Biochemist: The target is an archaeal SWIM-type domain-containing protein, possibly just one domain of it. Which site does our antibody Fv face?

Target: MSASTVRKAKKLVEEGNVIKIDDELFQVRSSSDPEKSYMVTLDSCDCLGYKNFYKFHHGKGLKANCSHLEAVRIFLQG

Starting Fv: VH: QVQLVQSGAEVKKPGASVKVSCKASGYTFESYPMHWVRQAPGQGLEWMGYILAHIDQIKYNEKFRGKATMTSDTSASTAYMELSSLRSDDTAVYYCARWDFTITRIKYWGQGTTVTVSS VL: DIVMTQSPSTLSASVGDRVTITCKASQDVKNGLAWYQQKPGKAPKLLISDASTLQSGVPSRFSGSGSGTEFTLTISSLQPDDFATYFCQQKEESPLTFGQGTKLEIK

Structure prediction before any mutation:
């Protein structure tokens, strides 16, 4: 996981952009567009970055990720 | 404007089933969780679960697992909830309700569908 | 399941009164608490989110406070439109749960 992904994820959490809907579903706000949000589960995200990673690497044993999914993981640790 | 319009009141016998519909308009249906909440006569609200069509995520309150089945038809912008093996204590008003991204809570509610189960 | 317990179950009050409704959670829900108002035959209406955030269009006589396990909804000067049933709701842990309700009646 890149340092950029982790830095973006920490910022998302710090700015209050991770919102719990329930134990398995979260809303993560876009930092650039306050009316845009992504739906994030414990292991997936509906953002383009996650979808592209999943399409390209899924069959290669690599687990897909994105800054939104990492933000949820950080949020759950605090 | 966001609107949720539910199907009409139903009267059922014990043991029957019922399917309540919730037609949504004014937004991209599949991108928002649609919650279901029930209210028995003179009682409080009980969260039943949600369906999020975009990623095929369905979550049930365990109390209603096996009783309720949530589905949707994205082409019709309609969510459904089917209640099976109805009993008299399933008599309630059933609401569909949509999450709002700006206020990060359930904000929009359908008008409610009264389901009455009587002998 | 997190149990949300409201008190009182029924409250009789007069126009102009200050009223307070309490909601207690069986576990820490942080600030993940909302207040809804419901009038007979109507769907619930969100008044307050995140324990204290007043929703747009809700009169300023409504306020919320608290965190963790104990929360309060206050109406500073009761108006005729405020006679309704009030519910708290937590979203910190699934299943999402509501309090049993507080019916606010005219005295």
């Amino acid at each position: 996981m890149s340092a950029s992904t982790v830095r973006k994820a920490k910022k998302l959490v710090e700015e209050g952009n991770v919102i719990k809907i329930d134990d398995e579903l979260f809303q993560v706000r876009s930092s650039s567009d306050p009316e845009k949000s992504y739906m994030v589960t414990l292991d997936s995200c509906d953002c383009l970055g996650y979808k592209n990673f999943y399409k390209f690497h899924h069959g290669k044993g690599l687990k897909a990720n994105c800054s939104h999914l990492e933000a949820v993981r950080i949020f759950l640790q605090g | 404007q966001v609107q949720l319009v539910q199907s009409g009141a139903e009267v059922k016998k014990p043991g029957a089933s019922v399917k309540v519909s919730c037609k949504a308009s004014g937004y991209t249906f599949e991108s928002y969780p649609m919650h279901w909440v029930r209210q028995a006569p003179g009682q409080g609200l009980e969260w039943m679960g949600y369906i999020l069509a975009h990623i095929d995520q369905i979550k049930y309150n365990e109390k209603f697992r096996g009783k309720a089945t949530m589905t949707s038809d994205t082409s019709a912008s309609t969510a459904y909830m089917e209640l099976s093996s109805l009993r008299s204590d399933d008599t309630a008003v059933y609401y569909c309700a949509r999450w709002d991204f700006t206020i990060t809570r359930i904000k929009y509610w359908g008008q409610g569908t009264t389901v009455t189960v009587s002998s | 399941d997190i149990v949300m317990t409201q008190s009182p179950s029924t409250l009789s009050a007069s126009v102009g009164d200050r009223v307070t409704i309490t909601c207690k959670a069986s576990q820490d829900v942080k600030n993940g608490l909302a207040w809804y108002q419901q009038k007979p035959g109507k769907a619930p209406k969100l008044l307050i989110s995140d324990a204290s955030t007043l929703q747009s269009g809700v009169p300023s006589r409504f306020s919320g406070s608290g965190s963790g396990t104990e929360f309060t909804l206050t109406i500073s000067s009761l108006q005729p439109d405020d006679f309704a049933t009030y519910f708290c709701q937590q979203k910190e842990e699934s299943p999402l749960t509501f309090g049993q309700g507080t019916k606010l009646e005219i005295k």

Structural biologist: A set of strands bearing I19, I21, L25, Q27 and M39, bordered by acidic D22, D23, E24 and D46. Target residues have no prefix, antibody residues take H: or L:, and each chain is numbered sequentially. All structures and binding effects here are computed, and would need checking by experiment.

Biochemist: What does L:K91D do in CDR-L3?

Structural biologist: The lysine only grazes I19, K20 and I21. Aspartate is predicted to be harmful. The mutant cannot be placed reliably, and such faint contacts don't explain the loss.

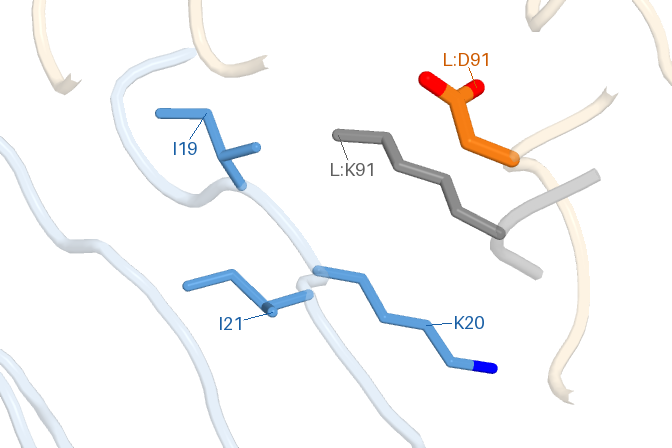
L:K91D near I19, K20 and I21, with the old side chain gray, the new one orange and target residues blue. Here and below, any dashes link polar atoms that lie close in one sampled model; a bond that most other predictions lack is treated as absent in the text.

Biochemist: And H:F101K in CDR-H3?

Structural biologist: The phenylalanine lies against Q27, S37 and M39, with a backbone hydrogen bond to Q27. Lysine comes out ahead in the prediction, giving a new working design. It keeps those contacts, while H:I55 gains D46 and H:Q57 gains T41. Its long stem may replace the ring's packing while its charge suits an acidic site.

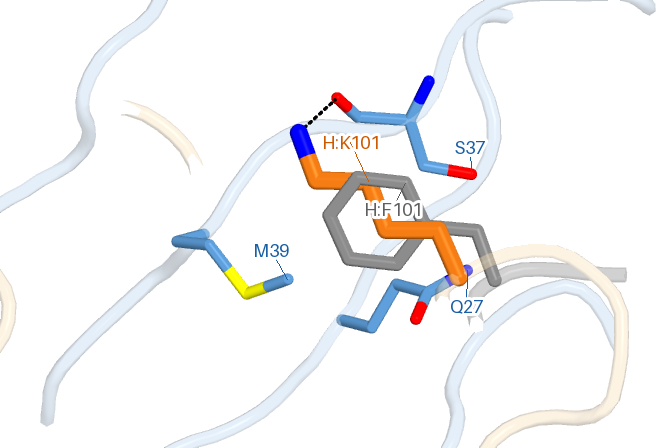
H:F101K beside Q27, S37 and M39.

Biochemist: What about H:I55Y with H:K59N, in CDR-H2?

Structural biologist: H:I55 touches M39 and D46, and H:K59 forms a salt bridge with E24. The pair is predicted to destabilize the complex greatly, leaving no dependable structure. Crowding by tyrosine or the lost charge could be responsible.

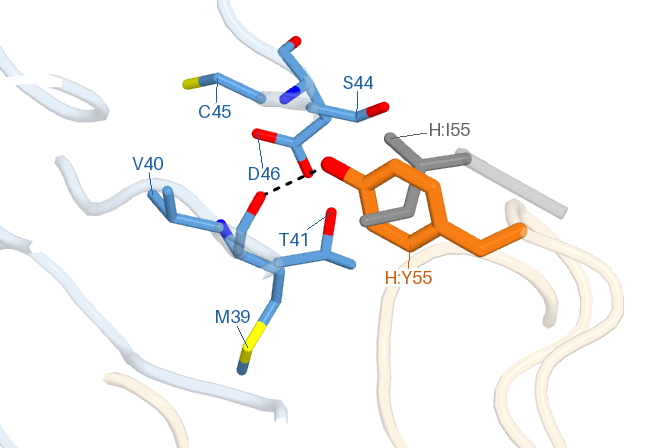
H:I55Y near M39, T41, C45 and D46.

Biochemist: And H:K59Q alone?

Structural biologist: This replaces the same lysine paired with E24, and the modelled interaction gets weaker. The new contacts are uncertain, but neither glutamine nor asparagine can form a salt bridge, so charge probably matters here.

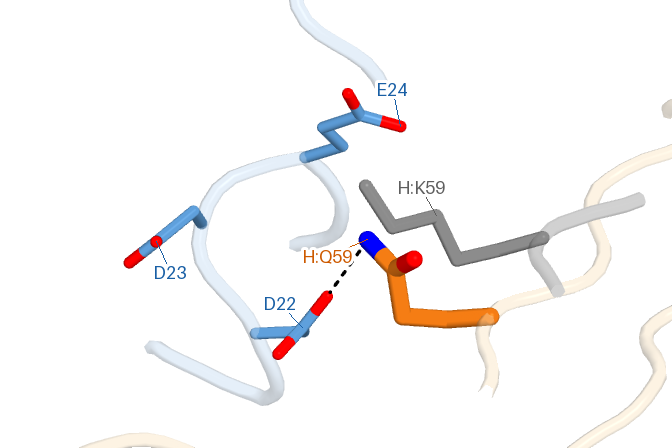
H:K59Q beside D22, D23 and E24.

Biochemist: How does H:T104P fare in CDR-H3?

Structural biologist: The threonine rests on I19. The mutant is a far poorer predicted binder, with no trustworthy placement. Proline restricts the backbone and removes its amide hydrogen, which may distort the loop.

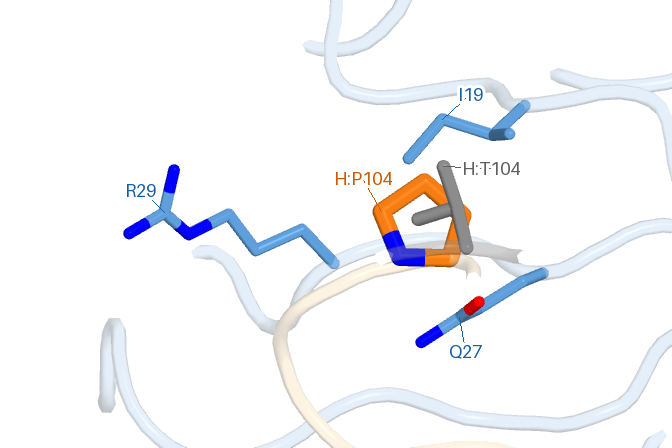
H:T104P near I19, Q27 and R29.

Biochemist: What about H:L52D in CDR-H2?

Structural biologist: The leucine covers L25 and M39. Aspartate is predicted to be very harmful. The geometry is unresolved, but burying a charge against two hydrophobic side chains is probably costly.

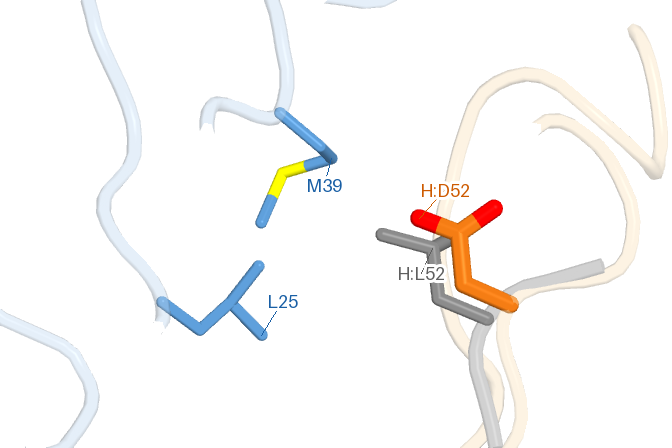
H:L52D beside L25 and M39.

Biochemist: And H:W99Y together with H:D100T?

Structural biologist: In CDR-H3, the tryptophan leans on I21 and hydrogen-bonds to Q27, which the aspartate only brushes. This mutant comes out far behind in the prediction, without a clear binding arrangement. Tyrosine might not span both partners, but either mutation could be responsible.

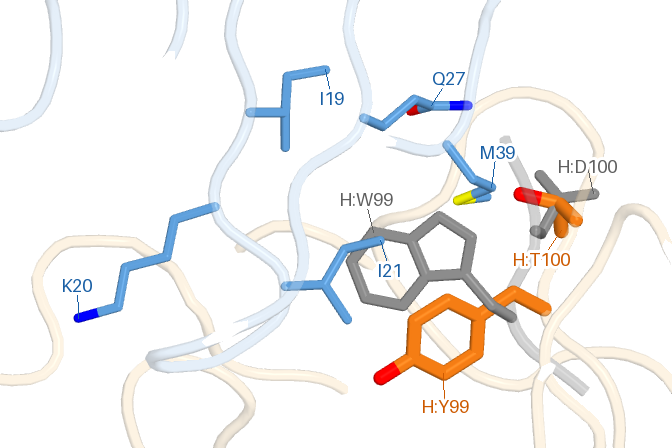
H:W99Y and H:D100T near I19, I21, Q27 and M39.

Biochemist: What does H:D100S do by itself?

Structural biologist: The aspartate has just that marginal contact with Q27. With serine, the modelled interaction gets much weaker and the placement uncertain. Target contacts don't explain this. Perhaps aspartate supports the loop's shape, which would also fit the threonine mutant.

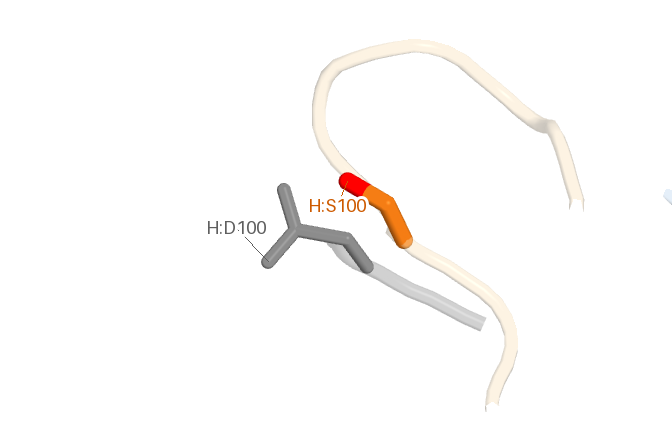
H:D100S, overlaid on the earlier design's pose.

Biochemist: How about H:L52I with H:T104Q?

Structural biologist: The leucine meets L25 and M39, and the threonine meets I19. The pair is predicted to be harmless but no better, so it isn't carried forward. Both new residues keep those partners. Elsewhere, H:I55 reaches C45 and H:Q57 hydrogen-bonds to E24, while L:E92 loses its backbone bond to K20. Unlike aspartate and proline, these replacements seem to preserve the packing.

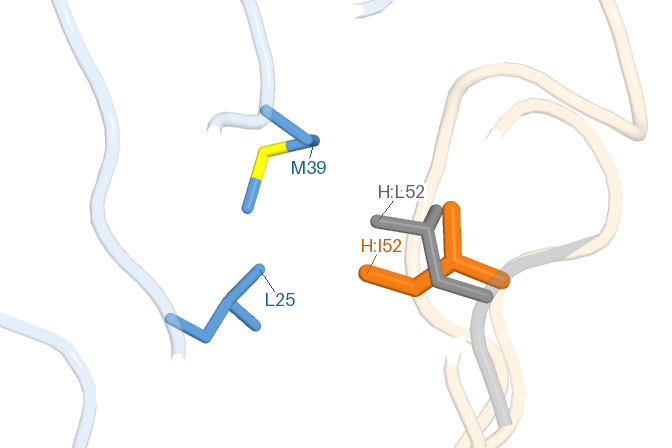
H:L52I beside L25 and M39.

Biochemist: And L:S94Y in CDR-L3?

Structural biologist: The serine skims D22 and D23. Tyrosine is predicted to destabilize the complex. No reliable structure emerges, though the ring may be too bulky for this edge.

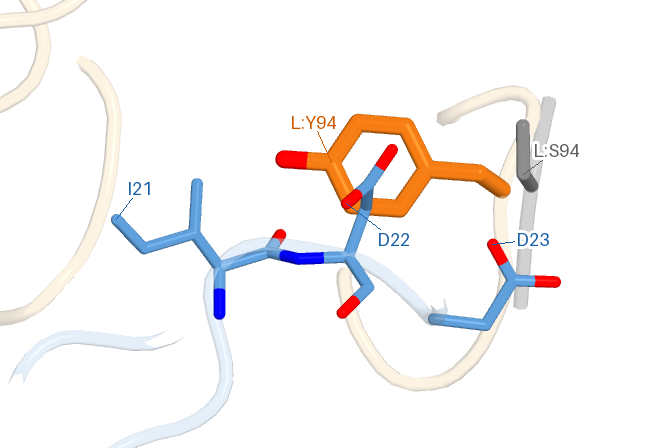
L:S94Y, overlaid on the earlier design's pose, near I21, D22 and D23.

Biochemist: What happens with H:K101Q?

Structural biologist: The lysine lies along Q27, S37 and M39. Glutamine comes out behind in the prediction. It retains Q27, backbone bond included, but loses S37 and M39, suggesting that a shorter, neutral side chain covers these strands less well.

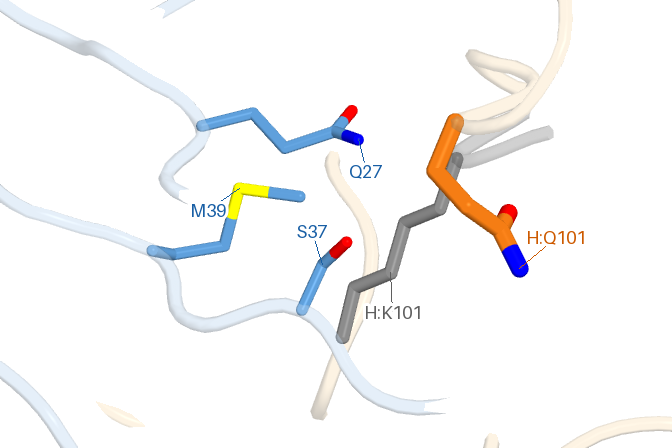
H:K101Q beside Q27, S37 and M39.

Biochemist: And H:S31E with H:I55L?

Structural biologist: H:S31, in CDR-H1, hardly reaches M39, while H:I55 sits against M39 and D46. The pair is predicted to be helpful, and both join the working design. Glutamate stays peripheral, whereas leucine keeps both partners and adds T41 and C45. Leucine's shape may fit better, but neither mutation is assessed alone.

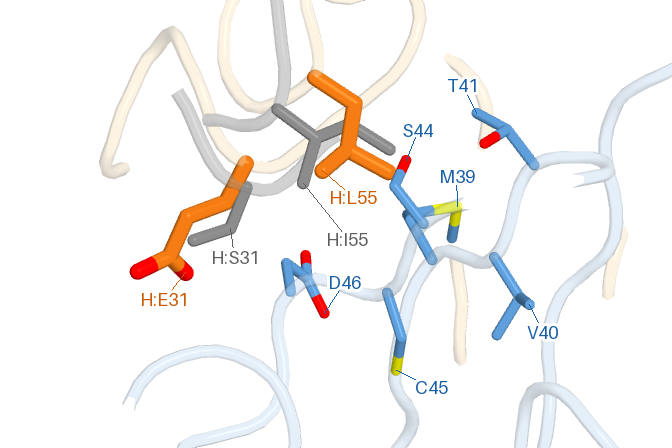
H:I55L and H:S31E near M39, T41, C45 and D46.

Biochemist: What about H:K101L with L:S94I?

Structural biologist: The lysine now contacts Q27 and M39, and the serine lightly meets D22 and D23. The modelled interaction gets much weaker. Leucine keeps Q27 but trades M39 for S37, and isoleucine settles against D22. H:P33 also loses L25, and H:H54 its hydrogen bond to D46, so the wider interface may shift.

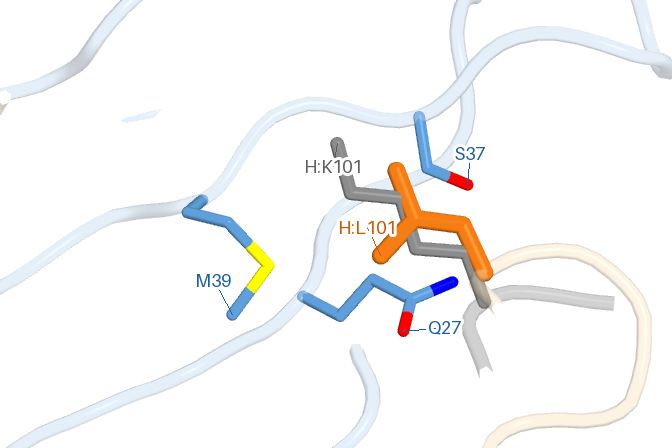
H:K101L near Q27, S37 and M39.

Biochemist: How does H:Y50M fare in CDR-H2?

Structural biologist: The tyrosine rests against D22 and L25 and hydrogen-bonds to D22. Methionine is predicted to be very harmful. Its contacts can't be assigned, but it lacks both the ring and the hydroxyl that probably suit this mixed surface.

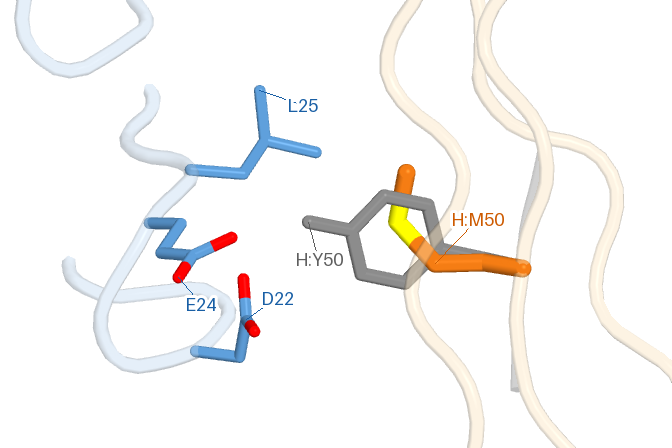
H:Y50M, overlaid on the earlier design's pose, near D22, E24 and L25.

Biochemist: And H:Q57P with H:K101N?

Structural biologist: The glutamine, in CDR-H2, touches T41, and the lysine touches Q27 and M39. This is a much poorer predicted binder. Proline scarcely reaches T41, asparagine exchanges M39 for S37, and the H:H54 bond to D46 disappears. A constrained backbone and shorter reach could both contribute.

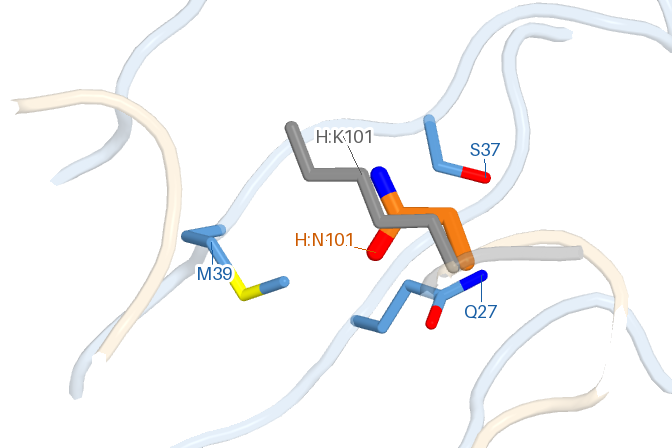
H:K101N beside Q27, S37 and M39.

Biochemist: What does H:H54S do in CDR-H2?

Structural biologist: The histidine hydrogen-bonds to D46 and K51. Serine is predicted to stabilize the complex and enters the working design. It keeps the D46 bond and packing, though the K51 bond goes and H:P33 loses L25. A small hydroxyl may fit D46 more comfortably, but the contacts alone don't explain the gain.

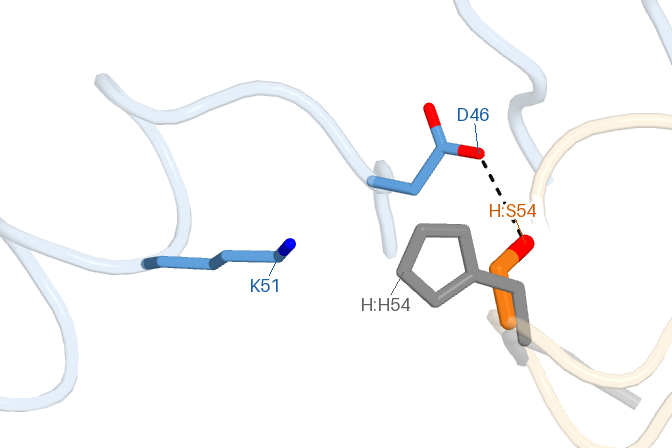
H:H54S beside D46 and K51.

Biochemist: And H:R105T in CDR-H3?

Structural biologist: The arginine has no consistent target contact. The mutation is predicted to be harmless, with no gain, so the working design keeps arginine. Threonine finds no lasting partner either, which probably explains the tie.

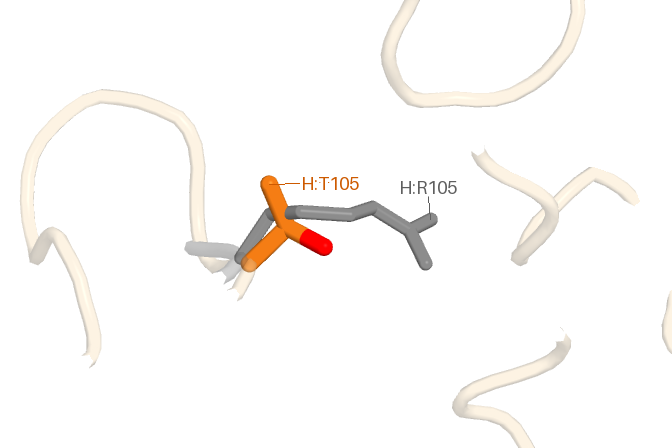
H:R105T, with no target residue close enough to show.

Biochemist: What about H:K101L alone?

Structural biologist: Here lysine spans Q27, S37 and M39, and also hydrogen-bonds to the backbone of S37. Leucine comes out behind in the prediction. It keeps the backbone bond to Q27 and touches S37, but loses M39 and the S37 bond. Phenylalanine also reaches M39 yet trails lysine, so length and a charged tip probably both count.

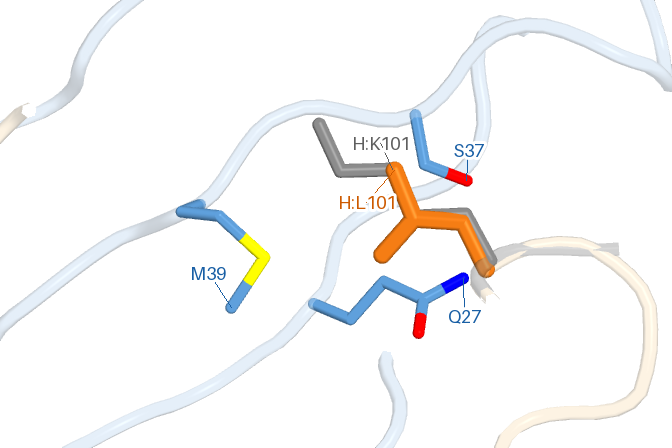
H:K101L beside Q27, S37 and M39.

Biochemist: Which design is best overall?

Structural biologist: The one carrying H:S31E, H:H54S, H:I55L and H:F101K. It is a far better predicted binder than the start, with a confidently modelled interface.

Final Fv: VH: QVQLVQSGAEVKKPGASVKVSCKASGYTFEEYPMHWVRQAPGQGLEWMGYILASLDQIKYNEKFRGKATMTSDTSASTAYMELSSLRSDDTAVYYCARWDKTITRIKYWGQGTTVTVSS VL: DIVMTQSPSTLSASVGDRVTITCKASQDVKNGLAWYQQKPGKAPKLLISDASTLQSGVPSRFSGSGSGTEFTLTISSLQPDDFATYFCQQKEESPLTFGQGTKLEIK

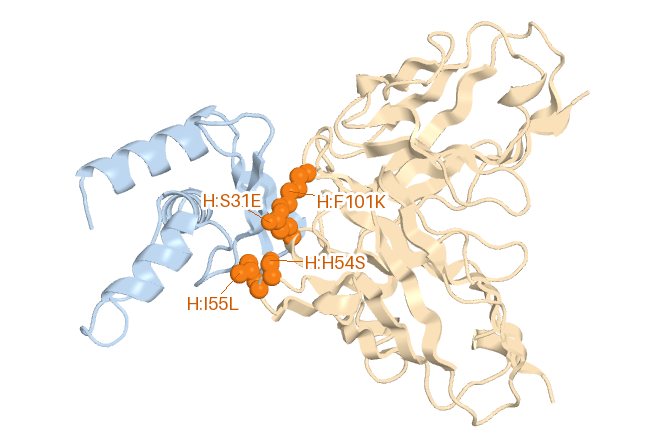
The final complex, with the target pale blue, the binder pale orange and side chains differing from the start as orange spheres.

Biochemist: So what does this target want from a binder?

Structural biologist: The predictions favor an interface carried by CDR-H2 and CDR-H3. Hydrophobic side chains cover L25 and M39: leucine or perhaps isoleucine at H:52, and leucine at H:55, favored in company with H:E31. H:W99 covers I21 and bonds to Q27, while threonine or perhaps glutamine at H:104 meets I19. At H:101, long, positive lysine leads every alternative tried.

Along the acidic border, they favor hydrogen-bond donors and positive charge: H:Y50 for D22, small H:S54 for D46, H:Q57 for E24, and H:K59, whose salt bridge is with D23 in the final model.

They argue against a negative charge at H:52 or L:91, neutralizing H:K59, proline at H:104, bulk at L:94, and replacing H:Y50 or H:D100, even though that aspartate hardly meets the target.